The target was acyl carrier protein: MASQLDFKELQELSAEILGIDPEQVQMDKSFQRDLAADSLDLVELIAAIEDKYDVELPDEELEKMKTIADLWKFLEQKTAERLEA

The starting binder was a nanobody, numbered sequentially along its chain: QVQLVETGGGSVQAGDSLTLSCAASERIEDIYRLGWYRQVPGKEREPVAALYIPRGTTNYADSVEGRFTISRDNAKNTMYLRMSSLKPEDTAVYYCAAYQRPGSGGRVRYWGQGTQVTVSS

All structures and changes in binding described here were predicted by computation, and none was measured in an experiment.

## Candidate 1: Asn59Trp

The replacement Asn59Trp, in the binder's CDR2, was expected to hurt relative to the starting design, which was the first incumbent (the best design so far). Asn59 had rested against the target's Leu40 and made a hydrogen bond to its Glu44. The tryptophan variant could not be placed reliably on the target, so the cost of trading a small amide for a large ring in this design could not be traced to particular contacts.

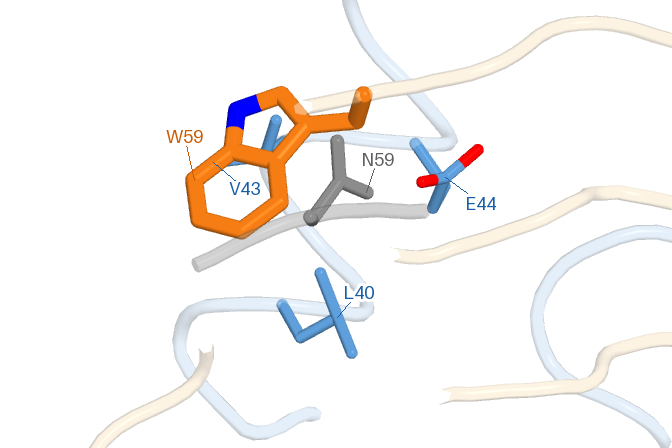
Asn59Trp, with the old side chain in gray, the new one in orange, and the target's Leu40, Val43 and Glu44 in blue. Dashes in these pictures mark polar contacts in a single prediction; the discussion ignores those that don't recur across predictions.

## Candidate 2: Gly106Lys

With Gly106Lys in CDR3, the modelled interface was essentially unchanged, and the incumbent stayed. Gly106 had only grazed the target's Gly19 and Gln24, and the lysine formed no lasting contact. A positive charge might seem attractive against an acidic protein, but this one apparently found no partner.

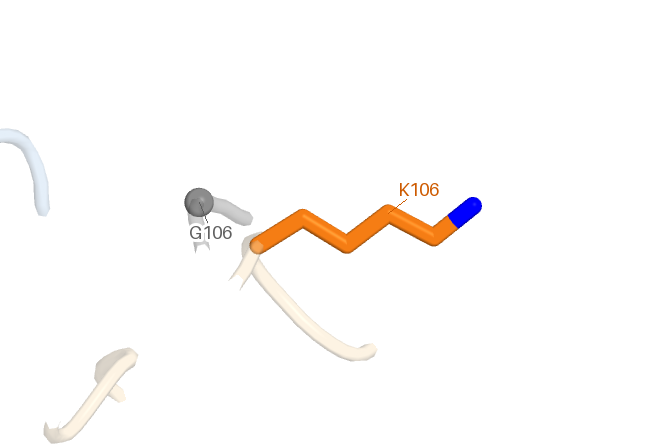
Gly106Lys, with the old binder laid onto the new pose and no target residue near enough to be drawn.

## Candidate 3: Tyr52His

Tyr52His, in CDR2, was expected neither to help nor to hurt, and was not adopted. Tyr52 had made hydrogen bonds to the backbone of the target's Leu40 and Asp41 and to the Asp41 side chain, while lying against Glu44. Histidine is also a polar aromatic residue, which may have made it a tolerable substitute, but the variant's pose was too uncertain to confirm this.

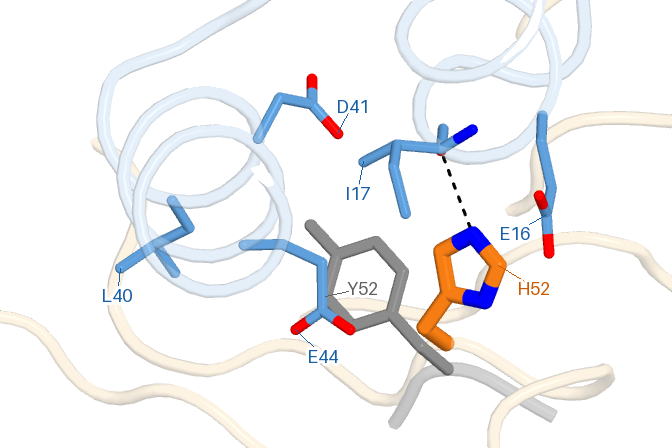
Tyr52His beside the target's Glu16, Ile17, Leu40, Asp41 and Glu44.

## Candidate 4: Arg33Tyr

Arg33Tyr, in CDR1, made the modelled interface deteriorate. In the incumbent, Arg33 formed salt bridges with the target's Asp38 and Asp41. No dependable pose emerged for the variant, but tyrosine is neutral, so the likely cost was the loss of a positive charge facing these carboxylates.

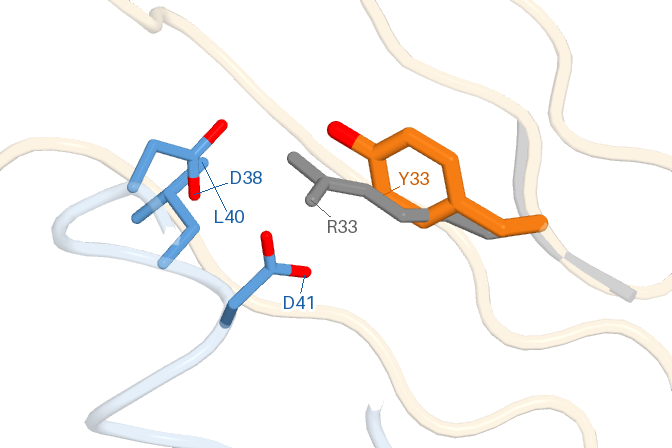
Arg33Tyr laid onto the incumbent's pose, with the target's Asp38, Leu40 and Asp41.

## Candidate 5: Asn59Tyr

After Asn59Tyr, the modelled interface deteriorated. The replacement removed the CDR2 amide that touched the target's Leu40 and hydrogen bonded to Glu44. Tyrosine can in principle both cover a leucine and donate a hydrogen bond, but the variant's placement was uncertain, and the contacts left the result unexplained.

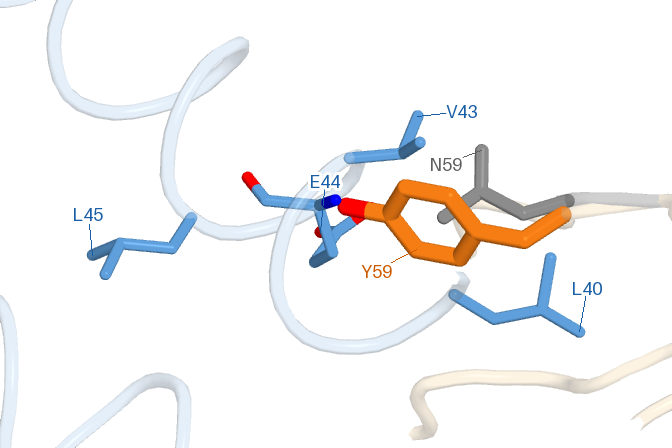
Asn59Tyr laid onto the incumbent's pose, near the target's Leu40, Val43, Glu44 and Leu45.

## Candidate 6: Arg33Gly

The replacement Arg33Gly was expected to hurt. Glycine has no side chain, so nothing remained at this CDR1 position to pair with the target's Asp38 and Asp41. The variant had no reliable pose, but since tyrosine and glycine had both done worse than arginine, the missing charge seemed a better explanation than crowding.

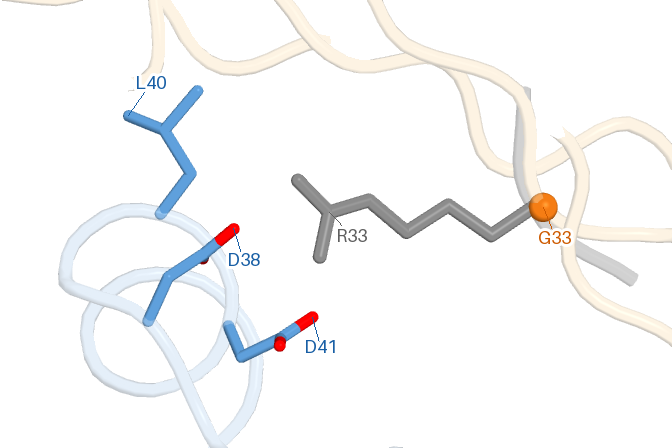
Arg33Gly on the incumbent's pose, facing the target's Asp38, Leu40 and Asp41.

## Candidate 7: Arg33Phe

With Arg33Phe, the modelled interface deteriorated. Phenylalanine offers bulk and a flat surface, but neither the charge nor the hydrogen bond donors with which arginine had engaged the target's Asp38 and Asp41. A nonpolar ring was probably a poor neighbour for these acids, although its actual position remained unresolved.

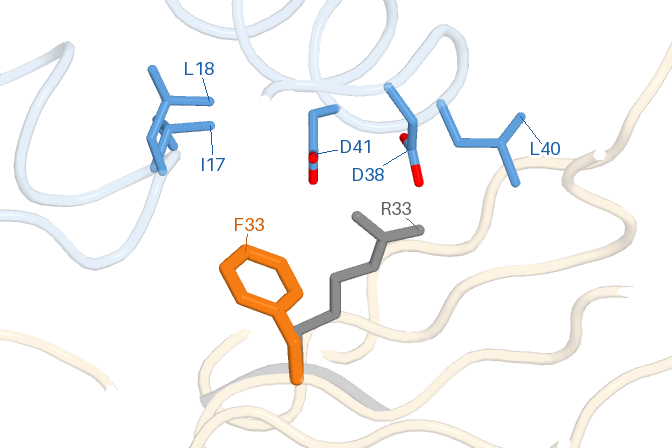
Arg33Phe superimposed on the incumbent's pose, with the target's Ile17, Leu18, Asp38, Leu40 and Asp41.

## Candidate 8: Arg55Tyr

In CDR2, Arg55Tyr was expected to hurt. Arg55 had done two jobs, lying against the target's Ile17 and Ala48 and forming a salt bridge with Glu44. Arginine suits such mixed surfaces because its charged tip sits on a hydrocarbon stem. The variant could not be positioned with confidence, but tyrosine could presumably have replaced only the packing.

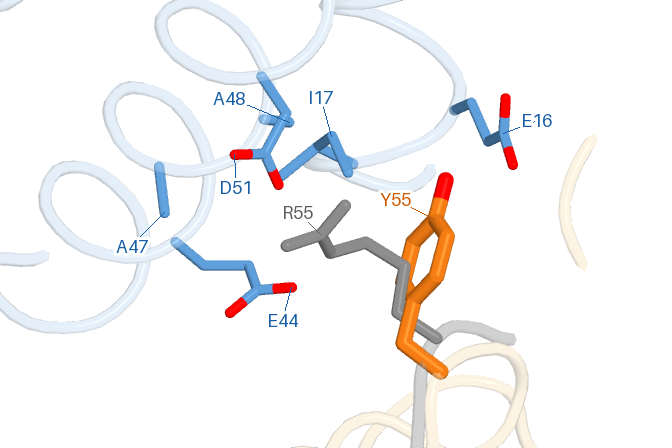
Arg55Tyr laid onto the incumbent's pose, with target residues including Ile17, Glu44, Ala48 and Asp51.

## Candidate 9: Arg33Pro

Arg33Pro caused the modelled interface to deteriorate, leaving the starting design as the incumbent. Proline could not supply the salt bridges to the target's Asp38 and Asp41, and no trustworthy pose was obtained. Its ring may also have strained the CDR1 backbone, but lost charge was the feature shared with the earlier replacements here.

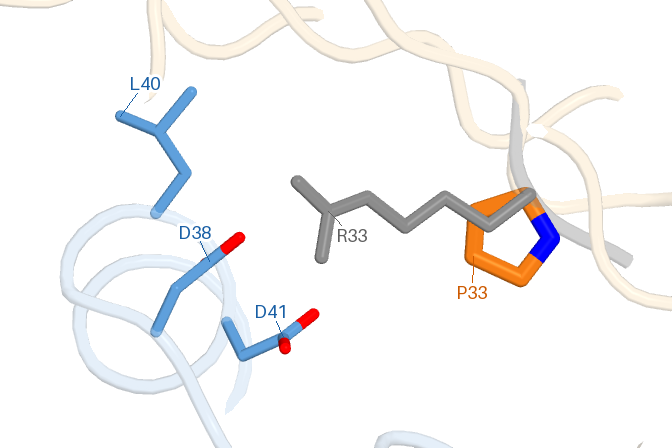
Arg33Pro placed on the incumbent's pose, beside the target's Asp38, Leu40 and Asp41.

## Candidate 10: Pro102Gly

With Pro102Gly in CDR3, the modelled interface improved greatly, and this candidate became the incumbent. Pro102 had pressed against the target's Gly19, whereas the glycine only brushed it. The gains appeared elsewhere: the binder's Pro54 and Arg101 both came to rest on the target's Glu16, and Arg101 made a hydrogen bond to that residue's backbone.

Proline restricts the backbone more than any other residue, and glycine restricts it least. The replacement plausibly let CDR3 settle differently, giving up a local contact so that other residues could reach the target.

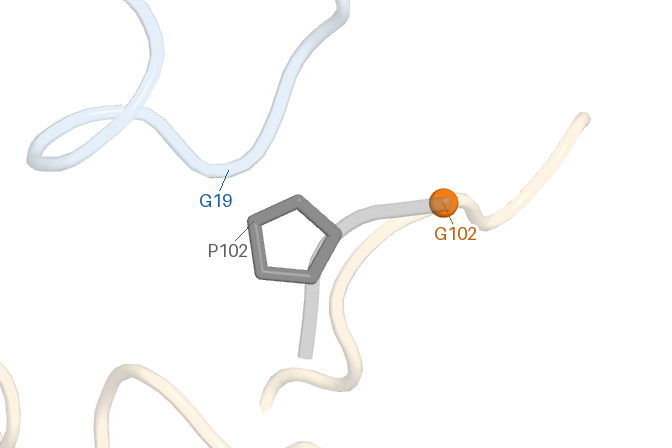
Pro102Gly next to the target's Gly19, with the old binder laid onto the new pose.

## Candidate 11: Asn59Asp

Added to the incumbent carrying Gly102, Asn59Asp was expected to hurt. In that incumbent, Asn59 lay against the target's Val43 and hydrogen bonded to Glu44. Aspartate touched both residues but lost the hydrogen bond and put a negative charge close to that of Glu44, which suggested repulsion between the acids. Elsewhere, the binder's Arg107 gained contact with the target's Ile20, while Arg101 lost its packing against the target's Glu16.

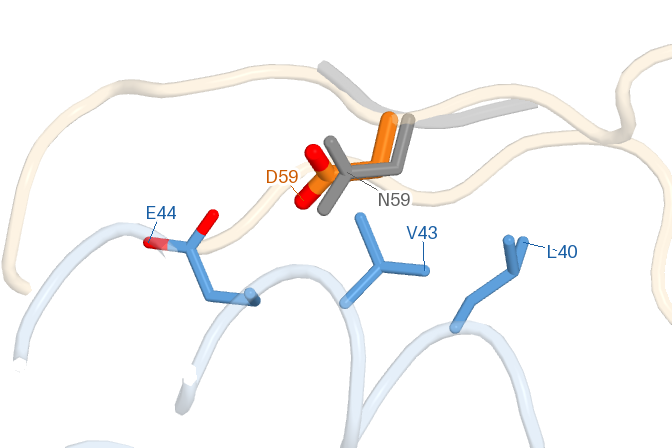
Asn59Asp with the target's Leu40, Val43 and Glu44.

## Candidate 12: Tyr52Arg

Tyr52Arg made the modelled interface deteriorate sharply. It removed the ring that lay on the target's Glu44, along with the hydroxyl that bonded to Leu40 and Asp41, and the variant had no well-defined pose. Nearby acids were evidently not enough to make a cation welcome. The site may have needed the compact, flat shape that tyrosine and histidine share.

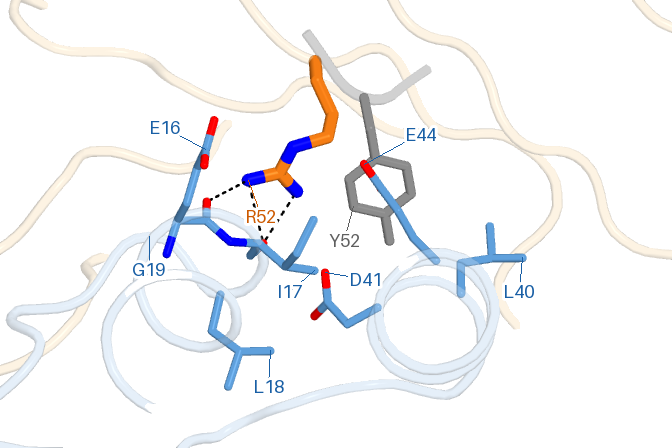
Tyr52Arg among target residues including Ile17, Leu40, Asp41 and Glu44.

## Candidate 13: Tyr52Lys

The replacement Tyr52Lys was expected to hurt badly. Lysine might in principle have paired with the target's Asp41 or Glu44, both of which the tyrosine had contacted, but no reliable arrangement was found. As with arginine, a flexible charged chain seemed unable to stand in for an aromatic ring at this CDR2 position.

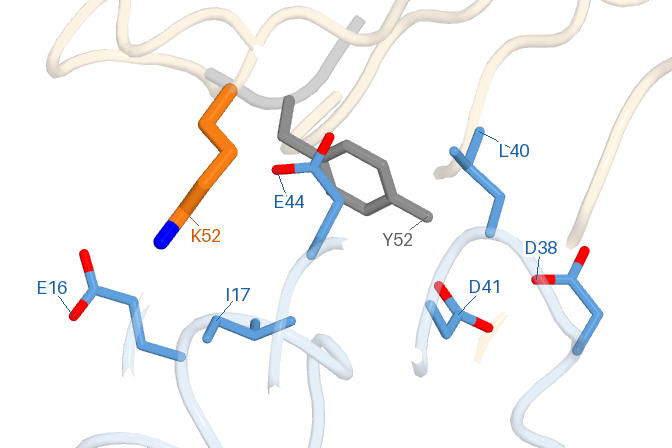
Tyr52Lys with the target's Glu16, Ile17, Asp38, Leu40, Asp41 and Glu44.

## Candidate 14: Tyr52Pro

Under Tyr52Pro, the modelled interface deteriorated severely. Proline's small, nonaromatic ring folds back onto the backbone, so it probably could not reach the target's Leu40, Asp41 and Glu44 as tyrosine had. It may also have distorted CDR2. With the pose uncertain, these possibilities could not be separated.

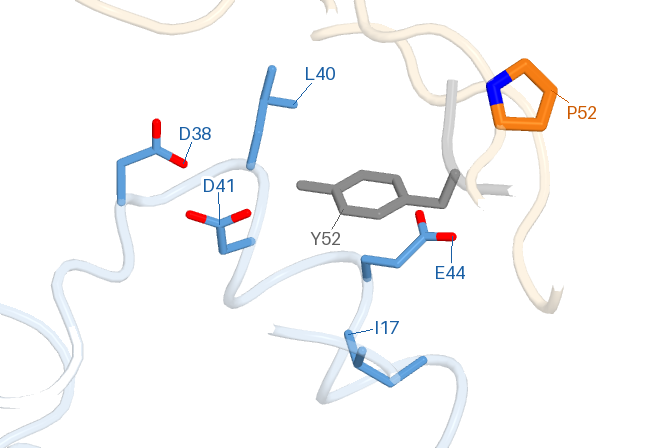
Tyr52Pro near the target's Ile17, Asp38, Leu40, Asp41 and Glu44.

## Candidate 15: Tyr52Phe

Tyr52Phe was expected to help, and it joined Pro102Gly in the incumbent. Removing the hydroxyl eliminated the hydrogen bonds to the target's Leu40 and Asp41, yet the remaining ring nestled against both residues and stayed on Glu44.

This suggested that the ring had been the valuable part of tyrosine. A polar group must shed water to enter an interface, and its new hydrogen bonds do not always repay that cost. The same reading fitted the tolerance of histidine in the starting design and the poor results with arginine, lysine and proline.

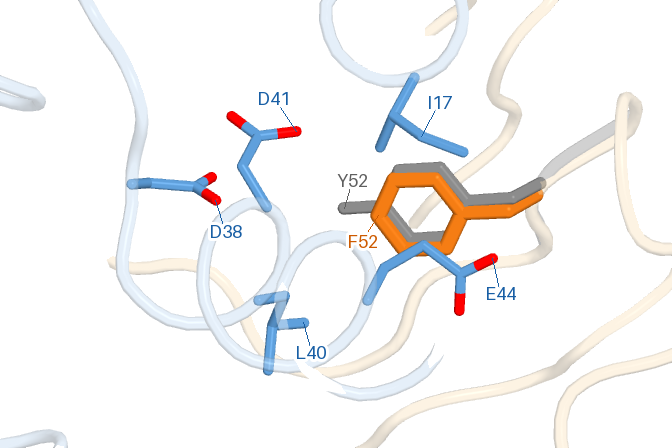
Tyr52Phe beside the target's Ile17, Asp38, Leu40, Asp41 and Glu44.

## Candidate 16: Asn59Trp

When Asn59Trp was made in the incumbent carrying Gly102 and Phe52, the modelled interface improved, and the replacement was kept. Asn59 had touched the target's Val43 and hydrogen bonded to Glu44. Tryptophan lay on Leu40 instead, a natural match between a broad ring and a hydrophobic side chain.

Other contacts shifted too. The binder's Arg33 gained packing against the target's Leu40, while the target's Gly19 gained a contact from Arg107 and a backbone-to-backbone hydrogen bond with Gly102. In exchange, the binder's Tyr32 lost its hydrogen bond to the backbone of the target's Leu18, and the framework residues Tyr37 and Pro47 let go of the target's Asp38.

The same replacement had been expected to hurt in the starting design, so its value depended on its surroundings. Gly102, Phe52 or both may have seated the binder in a way that accommodated tryptophan, but no candidate distinguished their contributions.

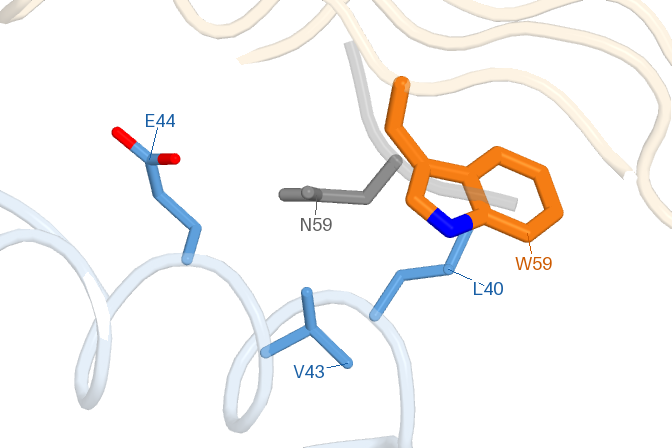
Asn59Trp alongside the target's Leu40, Val43 and Glu44.

## Candidate 17: Gly102Leu

Gly102Leu, in CDR3, was expected to hurt greatly. The backbone of Gly102 had been hydrogen bonded to that of the target's Gly19, whereas leucine kept no consistent contact with the target. The binder's neighbouring Arg101 also lost its hydrogen bond to the backbone of the target's Glu16. Together with the earlier gain from removing proline, this suggested that the loop needed glycine's small size or backbone freedom to approach closely.

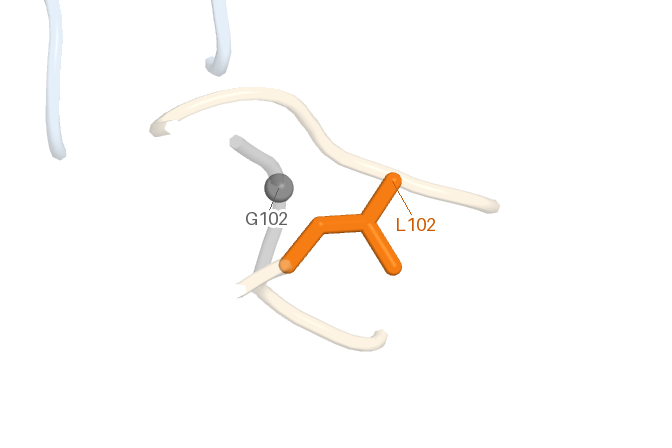
Gly102Leu, with the old binder superimposed on the new pose and no target residue within drawing distance.

## Candidate 18: Arg55Ser

With Arg55Ser, the modelled interface deteriorated steeply. In the incumbent, this CDR2 arginine stretched across the target's Ile17, Ala47 and Ala48 and formed salt bridges with Glu44 and Asp51. The variant's pose could not be established, but short, neutral serine probably forfeited both the packing and the charge pairing.

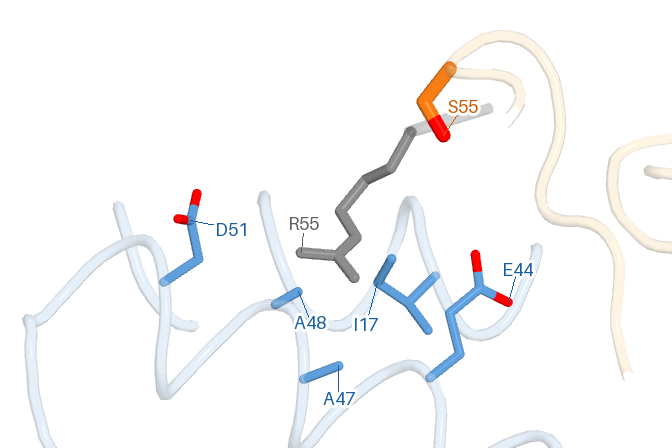
Arg55Ser with the target's Ile17, Glu44, Ala47, Ala48 and Asp51.

## Candidate 19: Arg33His

Arg33His was expected to hurt severely, and the incumbent stayed. Arg33 had been bridging the target's Asp38 and Asp41 while also resting on Leu40. Histidine is shorter and mostly uncharged at neutral pH, so it presumably lacked both the reach and the charge for this role. As with the other replacements at this position, no dependable pose was available to check that inference.

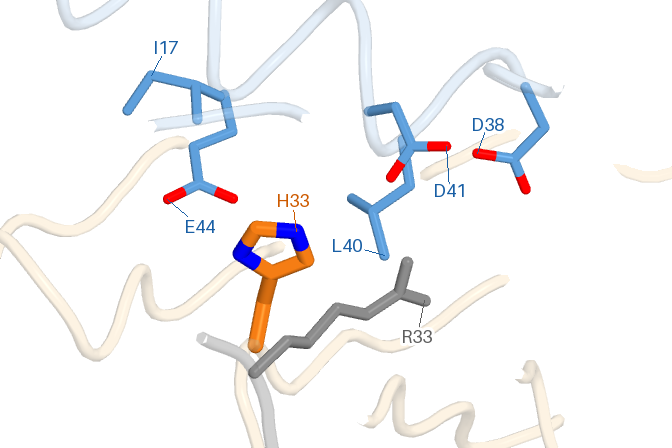
Arg33His near the target's Ile17, Asp38, Leu40, Asp41 and Glu44.

## What the predictions favored

The best design overall carried Tyr52Phe + Asn59Trp + Pro102Gly, and its modelled interface was confidently placed and greatly improved over the start.

Its sequence was: QVQLVETGGGSVQAGDSLTLSCAASERIEDIYRLGWYRQVPGKEREPVAALFIPRGTTWYADSVEGRFTISRDNAKNTMYLRMSSLKPEDTAVYYCAAYQRGGSGGRVRYWGQGTQVTVSS

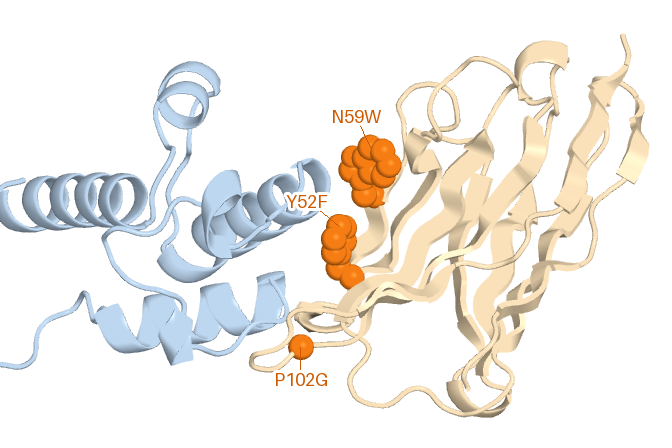
The whole final complex, with the target in pale blue, the binder in pale orange, and the side chains that differ from the start as orange spheres.

The predictions favored arginines placed where they could reach the target's acids. The binder's Arg33 paired with Asp38 and Asp41, and its Arg55 paired with Glu44 and Asp51 while covering Ile17, Ala47 and Ala48. Every replacement tried at either position was expected to hurt. The binder's Arg107 also paired with Asp41 and bonded to the target backbone at Leu18, Leu35 and Ala36, although it was never varied.

Around the target's Leu40, the predictions favored aromatic packing. Phenylalanine was the best residue tried at binder position 52. Tryptophan was preferred at position 59 with Phe52 and Gly102 present, though not in the starting design. Along the target's stretch from Ala15 to Gly19, the preference was for glycine at binder position 102, which bonded to the Gly19 backbone and apparently let Arg101 reach the backbone of Ala15 and Glu16.

The changes to avoid, on these predictions, were removing the arginine at binder position 33 or 55, putting a long cation or proline at 52, placing an acid at 59 beside the target's Glu44, and filling position 102 with a rigid or bulky residue. Extra positive charge without a partner, as at position 106, brought no expected benefit.